Mutating an antibody Fv against the bacterial chaperone NapD

Target sequence, NapD: MNISSIVVKTRPEHLDAVKASLAGVDLCDLHFSDELGRIVVTVEGTDDADETAKLKIIQALPHVIGADFSYTYSGDEQE

Starting Fv, with the heavy (H:) and light (L:) chains each numbered sequentially: VH: QVQLVQSGAEVKKPGASVKVSCKASGYTFTKHNMHWVRQAPGQRLEWMGDINPELGMTGYNQKFKGRVTITRDTSASTAYMELSSLRSEDTAVYYCARLKRFGLASWGQGTLVTVSS VL: DIVMTQSPLSLPVTPGEPASISCRSRQSVTSKGGMNFLAWYLQKPGQSPQLLIYKGSNRASGVPDRFSGSGSGTDFTLKISRVEAEDVGVYYCFQTRKKPYTFGGGTKLEIK

In silico complex, binder last:
Amino acid sequence: MNISSIVVKTRPEHLDAVKASLAGVDLCDLHFSDELGRIVVTVEGTDDADETAKLKIIQALPHVIGADFSYTYSGDEQE
Amino acid sequence: QVQLVQSGAEVKKPGASVKVSCKASGYTFTKHNMHWVRQAPGQRLEWMGDINPELGMTGYNQKFKGRVTITRDTSASTAYMELSSLRSEDTAVYYCARLKRFGLASWGQGTLVTVSS
Amino acid sequence: DIVMTQSPLSLPVTPGEPASISCRSRQSVTSKGGMNFLAWYLQKPGQSPQLLIYKGSNRASGVPDRFSGSGSGTDFTLKISRVEAEDVGVYYCFQTRKKPYTFGGGTKLEIK
């Protein structure tokens, strides 16, 4: 099982609505948001394709301006 | 080799501000959040906040909200933590630490900040 | 805030004997997919903390295999199979499930 972080962008007035929608996304956990409408979530998936499918679901949610992987949790300790 | 090198010890009076730097090397600075953790004498470690260096996005412990500002300079691979309105209970060693794979895998050497009249 | 409680607070151990340290959280630090957002650190006297265990049970690079972590949900354990003199210091658990991230109160391991 892999885990990646995603930064989701929305307008500040839609922040709560987008957070509610994100709570319904499978294996997606909300971690943090700011007043600028940026939301940090993690998604867990079986492989890169599964995580990418979850990213696309998030990108399609109402009021989501954008969503992209942030690699802050995905760094590898291996050489 | 990952290294986090912090600025030197500081002595401050109550009401002042302090800004501690943390220069990173040995990894891609923008790929890992930098965290700030402090430890008062004889006390547990206490998380202060973090920054996503690529985006500048920060998260703060509400205990410090309004007094702590975390920033970075990506061209210098350096993170900063500024604590304002210092009080004697802010006397502590301040650490920067790099998050990797759900752990603070690399730590700076620590910066002692002493707040006294 | 997720309160993290460690026990014991002080742990005197005879060299060569095992040690066990408990960490309990007020809320689950395990994700929907079963990932444990729980790490263990050792702070040796006068030093910065060092990562021992991440994801509840994975040893960090360079950490001897006498250290092992286990648990899930709200209950986690760090075990040292045979304590050595270099293991003295304060052990902290740390959760990154939910901000603000929080440490346990620490367990001071001492040689008898």
């Amino acid at each position: 099982m892999n885990i990646s972080s995603i930064v989701v962008k929305t307008r500040p007035e839609h922040l709560d609505a987008v957070k509610a929608s994100l709570a319904g996304v499978d294996l997606c956990d909300l971690h943090f948001s700011d007043e600028l409408g940026r939301i940090v979530v993690t998604v867990e998936g079986t492989d890169d394709a599964d995580e990418t499918a979850k990213l696309k679901i998030i990108q399609a949610l109402p009021h989501v301006i954008g969503a992209d992987f942030s690699y802050t949790y995905s760094g590898d300790e291996q050489e | 080799q990952v290294q986090l090198v912090q600025s030197g010890a500081e002595v401050k009076k109550p009401g002042a501000s302090v800004k501690v730097s943390c220069k990173a090397s040995g990894y891609t600075f923008t790929k890992h959040n930098m965290h700030w953790v402090r430890q008062a004498p004889g006390q547990r470690l206490e998380w202060m906040g973090d920054i996503n260096p690529e985006l500048g996005m920060t998260g703060y412990n509400q205990k410090f909200k309004g007094r702590v500002t975390i920033t970075r300079d990506t061209s210098a691979s350096t993170a900063y933590m500024e604590l304002s309105s210092l009080r004697s209970e802010d006397t502590a060693v301040y650490y920067c630490a790099r998050l990797k794979r759900f752990g603070l895998a690399s730590w700076g050497q620590g910066t002692l900040v002493t707040v006294s009249s | 805030d997720i309160v993290m409680t460690q026990s014991p607070l002080s742990l005197p151990v005879t060299p060569g004997e095992p040690a066990s340290i408990s960490c309990r959280s007020r809320q689950s630090v395990t994700s929907k997919g079963g990932m444990n957002f729980l790490a263990w650190y050792l702070q040796k006297p006068g030093q910065s903390p060092q990562l021992l265990i991440y994801k509840g049970s994975n040893r960090a690079s360079g950490v001897p295999d006498r250290f092992s972590g286990s648990g899930s949900g709200t209950d986690f354990t760090l075990k040292i199979s045979r304590v050595e003199a270099e293991d003295v210091g304060v052990y902290y658990c740390f959760q990154t499930r939910k901000k603000p991230y929080t440490f346990g109160g620490g367990t001071k391991l001492e040689i008898k």

Every structure and outcome here comes from computation, not from measurement.

Q: Suppose H:N52Q is introduced into the starting Fv. What happens to binding?

A: Predicted binding decreases. H:Asn52, in CDR-H2, only grazes target Thr72, and with glutamine there the complex cannot be modelled reliably. The mutation keeps the amide and adds one methylene, and so faint a contact does not explain the loss. The starting Fv remains the parent sequence.

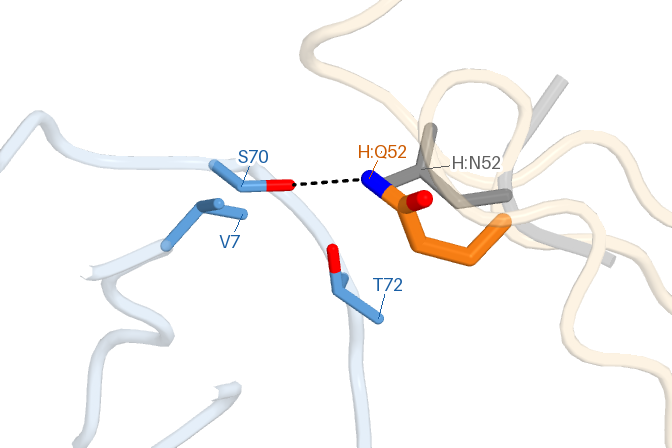
H:N52Q is shown near target Val7, Ser70 and Thr72, with the old side chain gray, the new one orange and target residues blue. Dashes in these pictures mark polar contacts in a single prediction; the text goes by what most predictions agree on, which may be fewer bonds.

Q: Does the H:K100H mutant enhance binding to NapD?

A: No, it is predicted to reduce binding. H:Lys100, in CDR-H3, makes marginal contact with target Glu77, and the mutant has no dependable pose. A long, positive side chain may suit the acidic tail of NapD better than a shorter, mostly neutral histidine. Lysine stays.

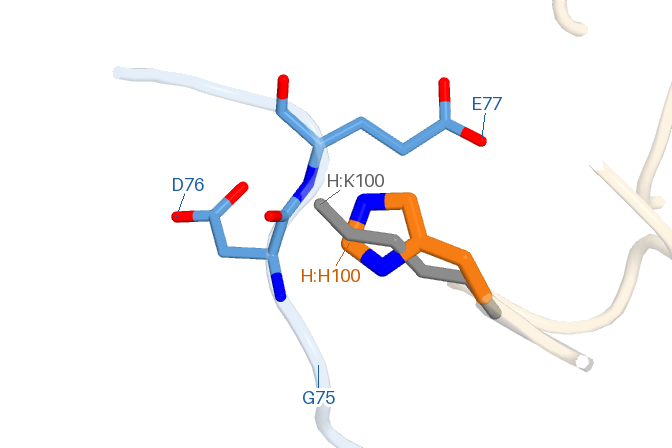
H:K100H is overlaid on the parent pose, near target Gly75, Asp76 and Glu77.

Q: Is H:L55Y/L:G33N/L:Y101E a gain, a loss or neutral for binding?

A: A predicted loss. In the parent, H:Leu55 of CDR-H2 rests against target Val7, L:Gly33 of CDR-L1 brushes target Met1, Leu27 and Glu44, and L:Tyr101 of CDR-L3 hydrogen-bonds to target Tyr73. The mutant cannot be placed with confidence. Crowding at Val7 or loss of the hydrogen bond could contribute, but no single mutation can be blamed, and none is kept.

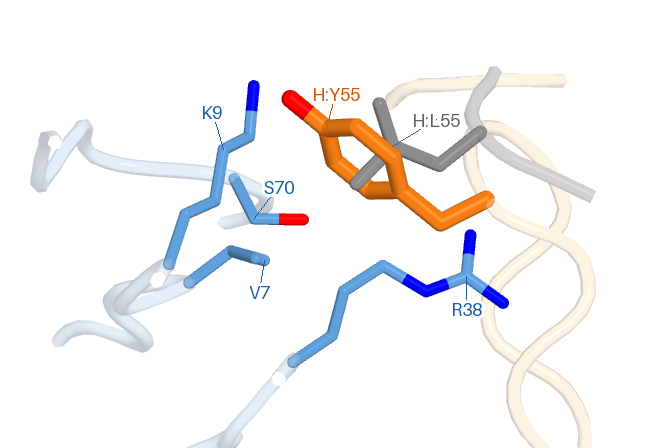
H:L55Y is shown with target Val7, Lys9, Arg38 and Ser70.

Q: What would you expect H:N33D to do to the strength of binding, if anything?

A: Strengthen it, according to the prediction. H:Asn33, in CDR-H1, lies against target Thr72, whereas aspartate hydrogen-bonds to target His31 and Tyr73 and contacts Phe32. The pose shifts, bringing H:Asp50 and H:Asn52 onto target Phe32 and L:Phe37 onto target Glu44. A carboxylate is a strong hydrogen-bond acceptor of about the same size as the amide, which probably suits the histidine and tyrosine donors. This mutant becomes the parent sequence.

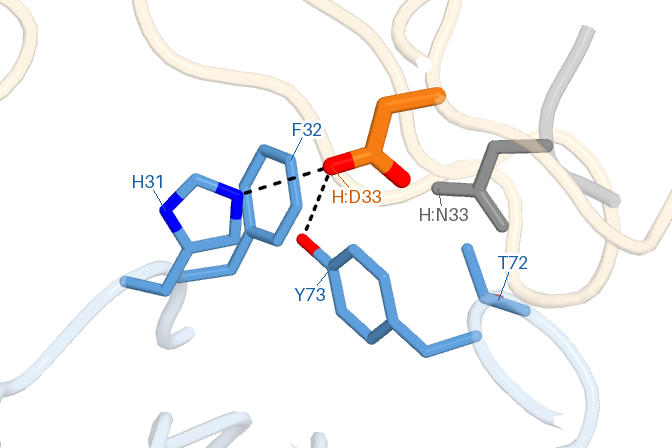
H:N33D is shown with target His31, Phe32, Thr72 and Tyr73.

Q: Does H:M57D retain, exceed or fall short of the binding of the parent sequence?

A: It is predicted to fall far short. H:Met57, in CDR-H2, spreads across target Phe32, Ser33, Asp34, Arg38 and Val40, and no convincing pose emerges with aspartate. Flexible, nonpolar methionine can mould itself to this strand surface. A short carboxylate probably covers it poorly and may be repelled by target Asp34. Methionine is kept.

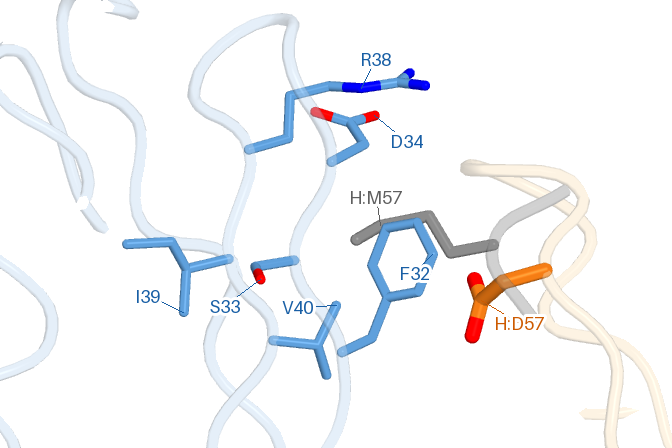
H:M57D is shown with target Phe32, Ser33, Asp34, Arg38 and Val40.

Q: If H:K31T is introduced, what happens to binding?

A: Predicted binding stays about the same. H:Lys31, in CDR-H1, leans on target Tyr71, while the shorter threonine only skims Tyr71 and Thr72. H:Arg98 gains a salt bridge to target Glu77, but H:Asp33 loses its hydrogen bond to target Tyr73 and L:Met35 its packing against target Glu44. These changes may offset one another. The parent sequence is unchanged.

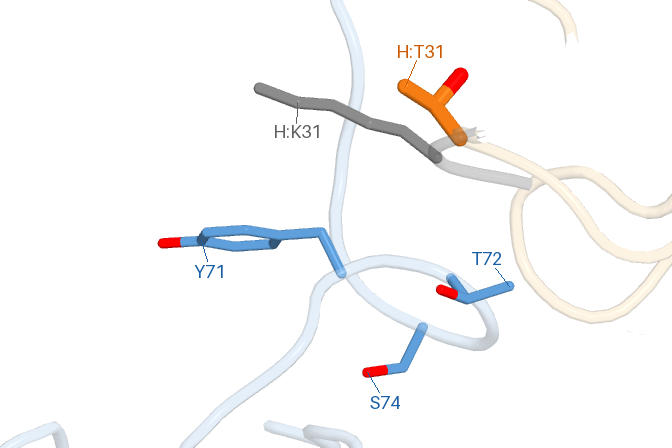
H:K31T is shown with target Tyr71, Thr72 and Ser74.

Q: Does H:D50A/H:L99I/L:R97Y enhance binding?

A: No, modelled binding is essentially unaltered. In the parent, H:Asp50 of CDR-H2 sits against target Phe32, H:Leu99 of CDR-H3 meets target Tyr73, and L:Arg97 of CDR-L3 forms a salt bridge with target Asp29. Each replacement keeps only a glancing contact with the same partner. The contacts do not explain why this costs so little, and the mutations are not carried forward.

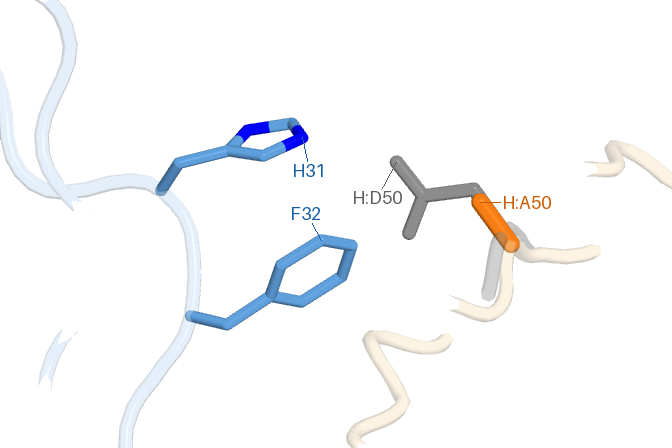
H:D50A is shown with target His31 and Phe32.

Q: How would you label H:H32S for binding: gain, loss or neutral?

A: Neutral, as computed. H:His32, in CDR-H1, scarcely reaches target Thr72, and serine makes no consistent contact with NapD. Elsewhere, H:Arg101 picks up contact with target Ser74. The histidine ring seems to contribute little to the interface, but removing it brings no advantage, so the parent sequence stands.

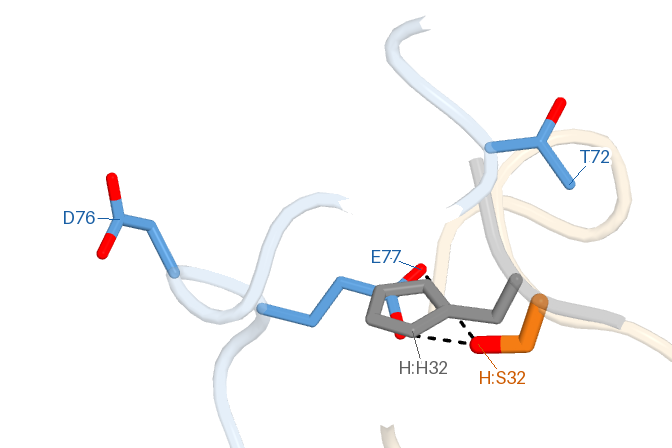
H:H32S is shown with target Thr72, Asp76 and Glu77.

Q: What effect, if any, would you expect L:G33L to have on binding strength?

A: Probably none, going by the prediction. Where L:Gly33 lightly touches target Met1, Leu27 and Glu44, leucine settles against them and reaches Gly45 and Thr46 too. Meanwhile, L:Phe37 loses its packing against target Glu44. The added contact, largely with loops, may be worth no more than what is lost. Glycine stays.

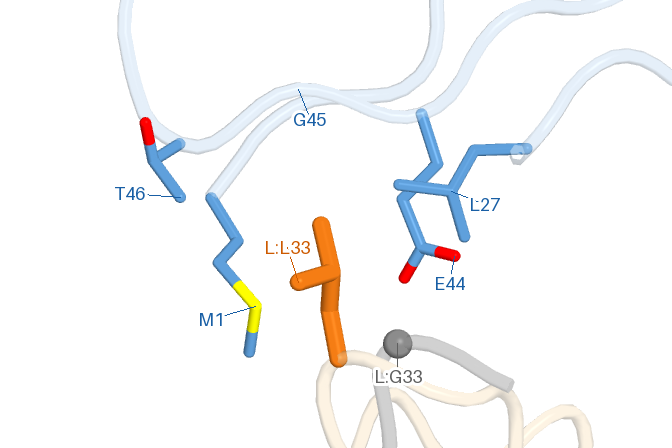
L:G33L is shown with target Met1, Leu27, Glu44, Gly45 and Thr46.

Q: Does L:S31F match, exceed or fall short of the parent sequence in binding?

A: It falls far short in the prediction. L:Ser31, in CDR-L1, hydrogen-bonds to target Glu44, and the phenylalanine mutant yields no trustworthy complex. A bulky, nonpolar ring probably fits badly in a polar spot next to a carboxylate. The mutation is dropped.

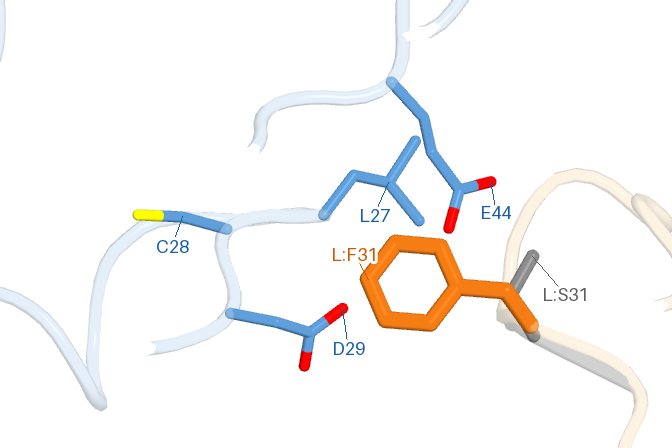
L:S31F is overlaid on the parent pose, near target Leu27, Cys28, Asp29 and Glu44.

Q: What happens to binding when H:R101H is introduced?

A: Predicted binding increases. H:Arg101, in CDR-H3, lies along target Glu77 and forms a salt bridge with it. Histidine instead nestles against target Ser74 and makes a backbone-to-backbone hydrogen bond with target Tyr73, while H:Phe102 gains packing against that tyrosine. The more compact side chain may let the two main chains draw together, outweighing the lost charge pair. This mutant is the new parent sequence.

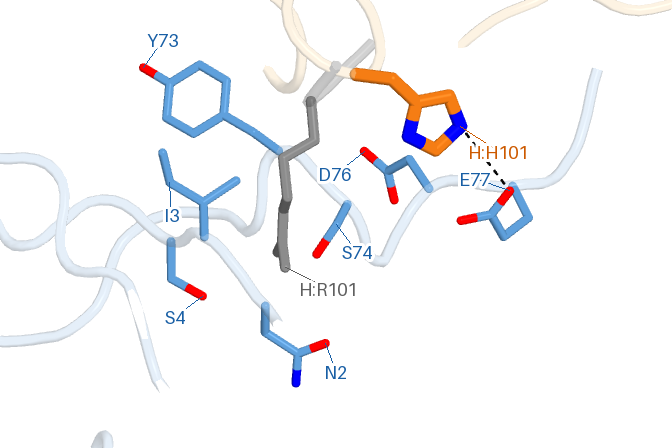
H:R101H is shown with target Ile3, Tyr73, Ser74, Asp76 and Glu77.

Q: Does H:M57D enhance binding in this new parent sequence?

A: No, it again sharply reduces predicted binding. H:Met57 still covers target Phe32, Ser33, Asp34, Arg38 and Val40, and aspartate again leaves the pose uncertain. The improvement in CDR-H3 apparently cannot make up for this patch, even though target Arg38 offers an opposite charge. Methionine remains.

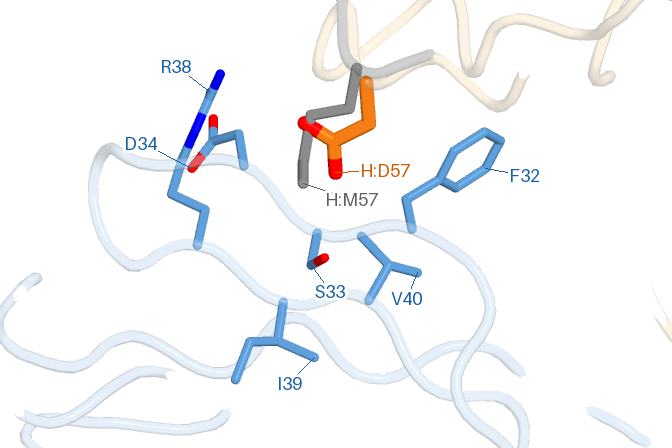
H:M57D is overlaid on the parent pose, near target Phe32, Asp34, Arg38 and Val40.

Q: Does H:K31Y/H:N52L/H:M57K count as a gain, a loss or neutral for binding?

A: A large predicted loss. In this parent, H:Lys31 just grazes target Tyr71 and Asp76, H:Asn52 contacts target Phe32 and hydrogen-bonds to Tyr71, and H:Met57 holds its usual patch. The mutant has no reliable pose. Leucine has no side-chain hydrogen-bonding group, and lysine brings a charge toward target Arg38 and Val40. Either could hurt, but the effects of the three mutations cannot be separated. All are discarded.

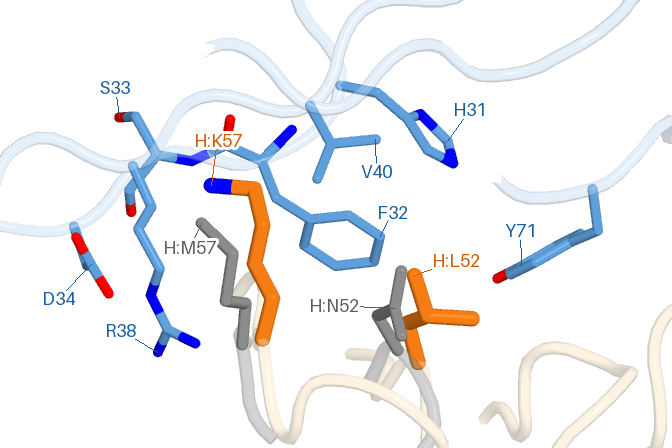
H:N52L/H:M57K is overlaid on the parent pose, near target Phe32, Asp34, Arg38, Val40 and Tyr71.

Q: What would you expect H:D50E/H:N52H/L:M35F to do to binding strength?

A: The prediction is that it strengthens it. H:Glu50 keeps the contact with target Phe32. H:His52 preserves both the Phe32 contact and the hydrogen bond to target Tyr71, and now packs against that tyrosine too. In CDR-L1, L:Met35 touches target Met1, Ile3 and Glu44, whereas phenylalanine sits on Ile3 and Ser74. H:His101 also gains a hydrogen bond to target Ser74. The new rings plausibly fit these surfaces more closely, though the credit belongs to the set as a whole. All three mutations enter the parent sequence.

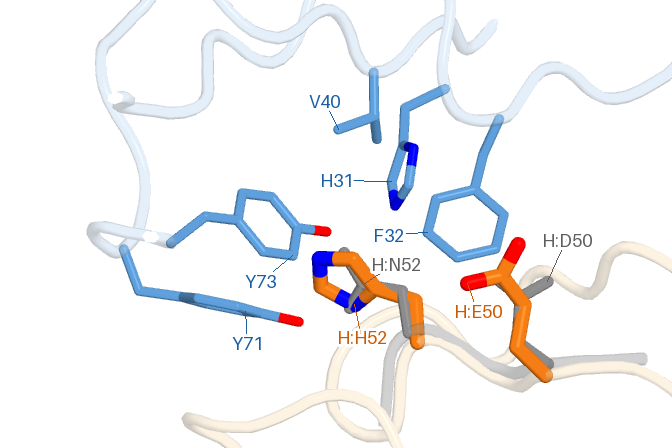
H:D50E/H:N52H is shown with target His31, Phe32, Val40, Tyr71 and Tyr73.

Q: Does L:S31D retain, exceed or fall short of the binding of the parent sequence?

A: It roughly retains it, as modelled. The hydrogen bond from L:Ser31 to target Glu44 gives way to two negative charges close together, so the contacts do not account for the tolerance. Taken with the phenylalanine mutant, this suggests that small size and polarity matter more here than that particular bond. Serine is kept.

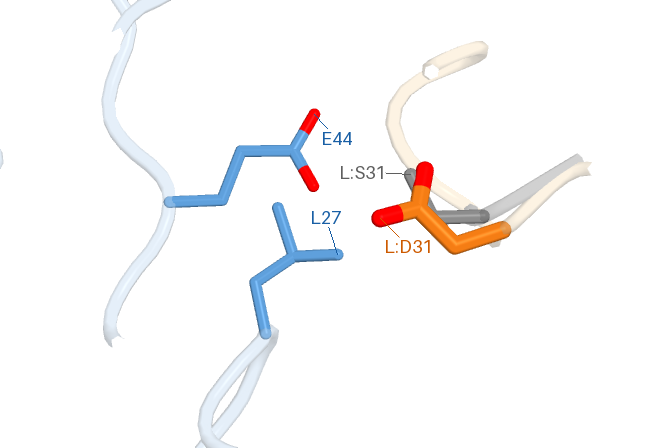
L:S31D is shown with target Leu27 and Glu44.

Q: Suppose L:F35L is introduced. What happens to binding?

A: Predicted binding decreases. L:Phe35 lies against target Ile3 and Ser74, while leucine contacts Met1, Ile3 and Glu44, as methionine does. H:Glu50 gains a hydrogen bond to target His31, but H:Asp33 loses its own bond to that histidine and its packing against target Tyr73, and H:Lys100 no longer rests on target Glu79. The aromatic ring may help hold an arrangement that benefits the heavy chain too. Phenylalanine stays.

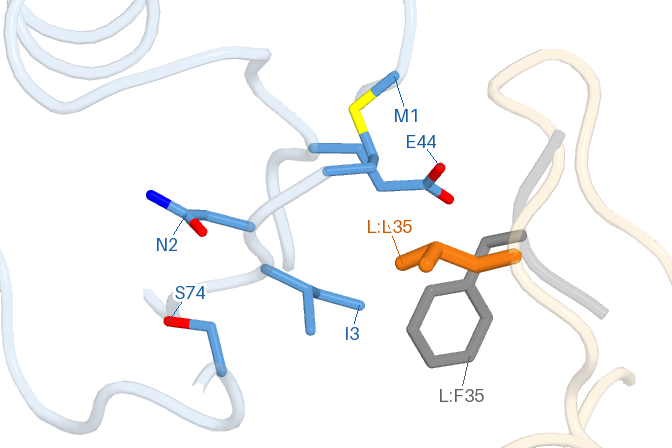
L:F35L is shown with target Met1, Asn2, Ile3, Glu44 and Ser74.

Q: Which design is best overall?

A: The H:N33D/H:D50E/H:N52H/H:R101H/L:M35F mutant. It is predicted to bind far better than the starting Fv, and its interface is modelled with confidence.

Its sequence is: VH: QVQLVQSGAEVKKPGASVKVSCKASGYTFTKHDMHWVRQAPGQRLEWMGEIHPELGMTGYNQKFKGRVTITRDTSASTAYMELSSLRSEDTAVYYCARLKHFGLASWGQGTLVTVSS VL: DIVMTQSPLSLPVTPGEPASISCRSRQSVTSKGGFNFLAWYLQKPGQSPQLLIYKGSNRASGVPDRFSGSGSGTDFTLKISRVEAEDVGVYYCFQTRKKPYTFGGGTKLEIK

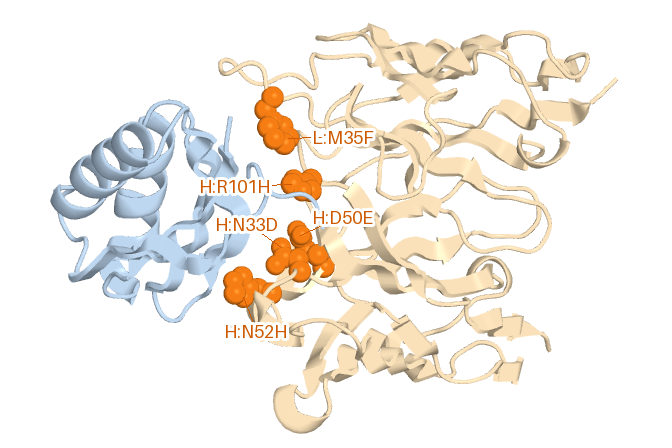
The whole final complex is shown with NapD pale blue, the Fv pale orange and the side chains that differ from the start as orange spheres.

Q: What does NapD want from a binder?

A: Around target His31, Phe32, Tyr71 and Tyr73, the predictions favor side chains that combine packing with hydrogen bonding. The small acceptor H:Asp33 bonds to the histidine and both tyrosines. The polar ring of H:His52 engages target Phe32 and Tyr71, and H:Glu50 also meets Phe32, although neither substitution is tested alone. Beside them, nonpolar H:Met57 covers the strand surface around target Phe32 and Arg38, and H:Leu55 covers target Val7.

Near target Ile3, Tyr73 and Ser74, the predictions favor rings: H:His101 over arginine and L:Phe35 over leucine, with H:Phe102 and L:Phe37 also gathered on Ile3. They prefer H:Lys100 to histidine beside the acidic tail, and a small polar residue such as L:Ser31 beside target Glu44.

The changes to avoid, by these predictions, are above all aspartate in place of H:Met57 and a bulky ring in place of L:Ser31, and also glutamine in place of H:Asn52. Extra contact alone, as with L:G33L, brings no expected gain.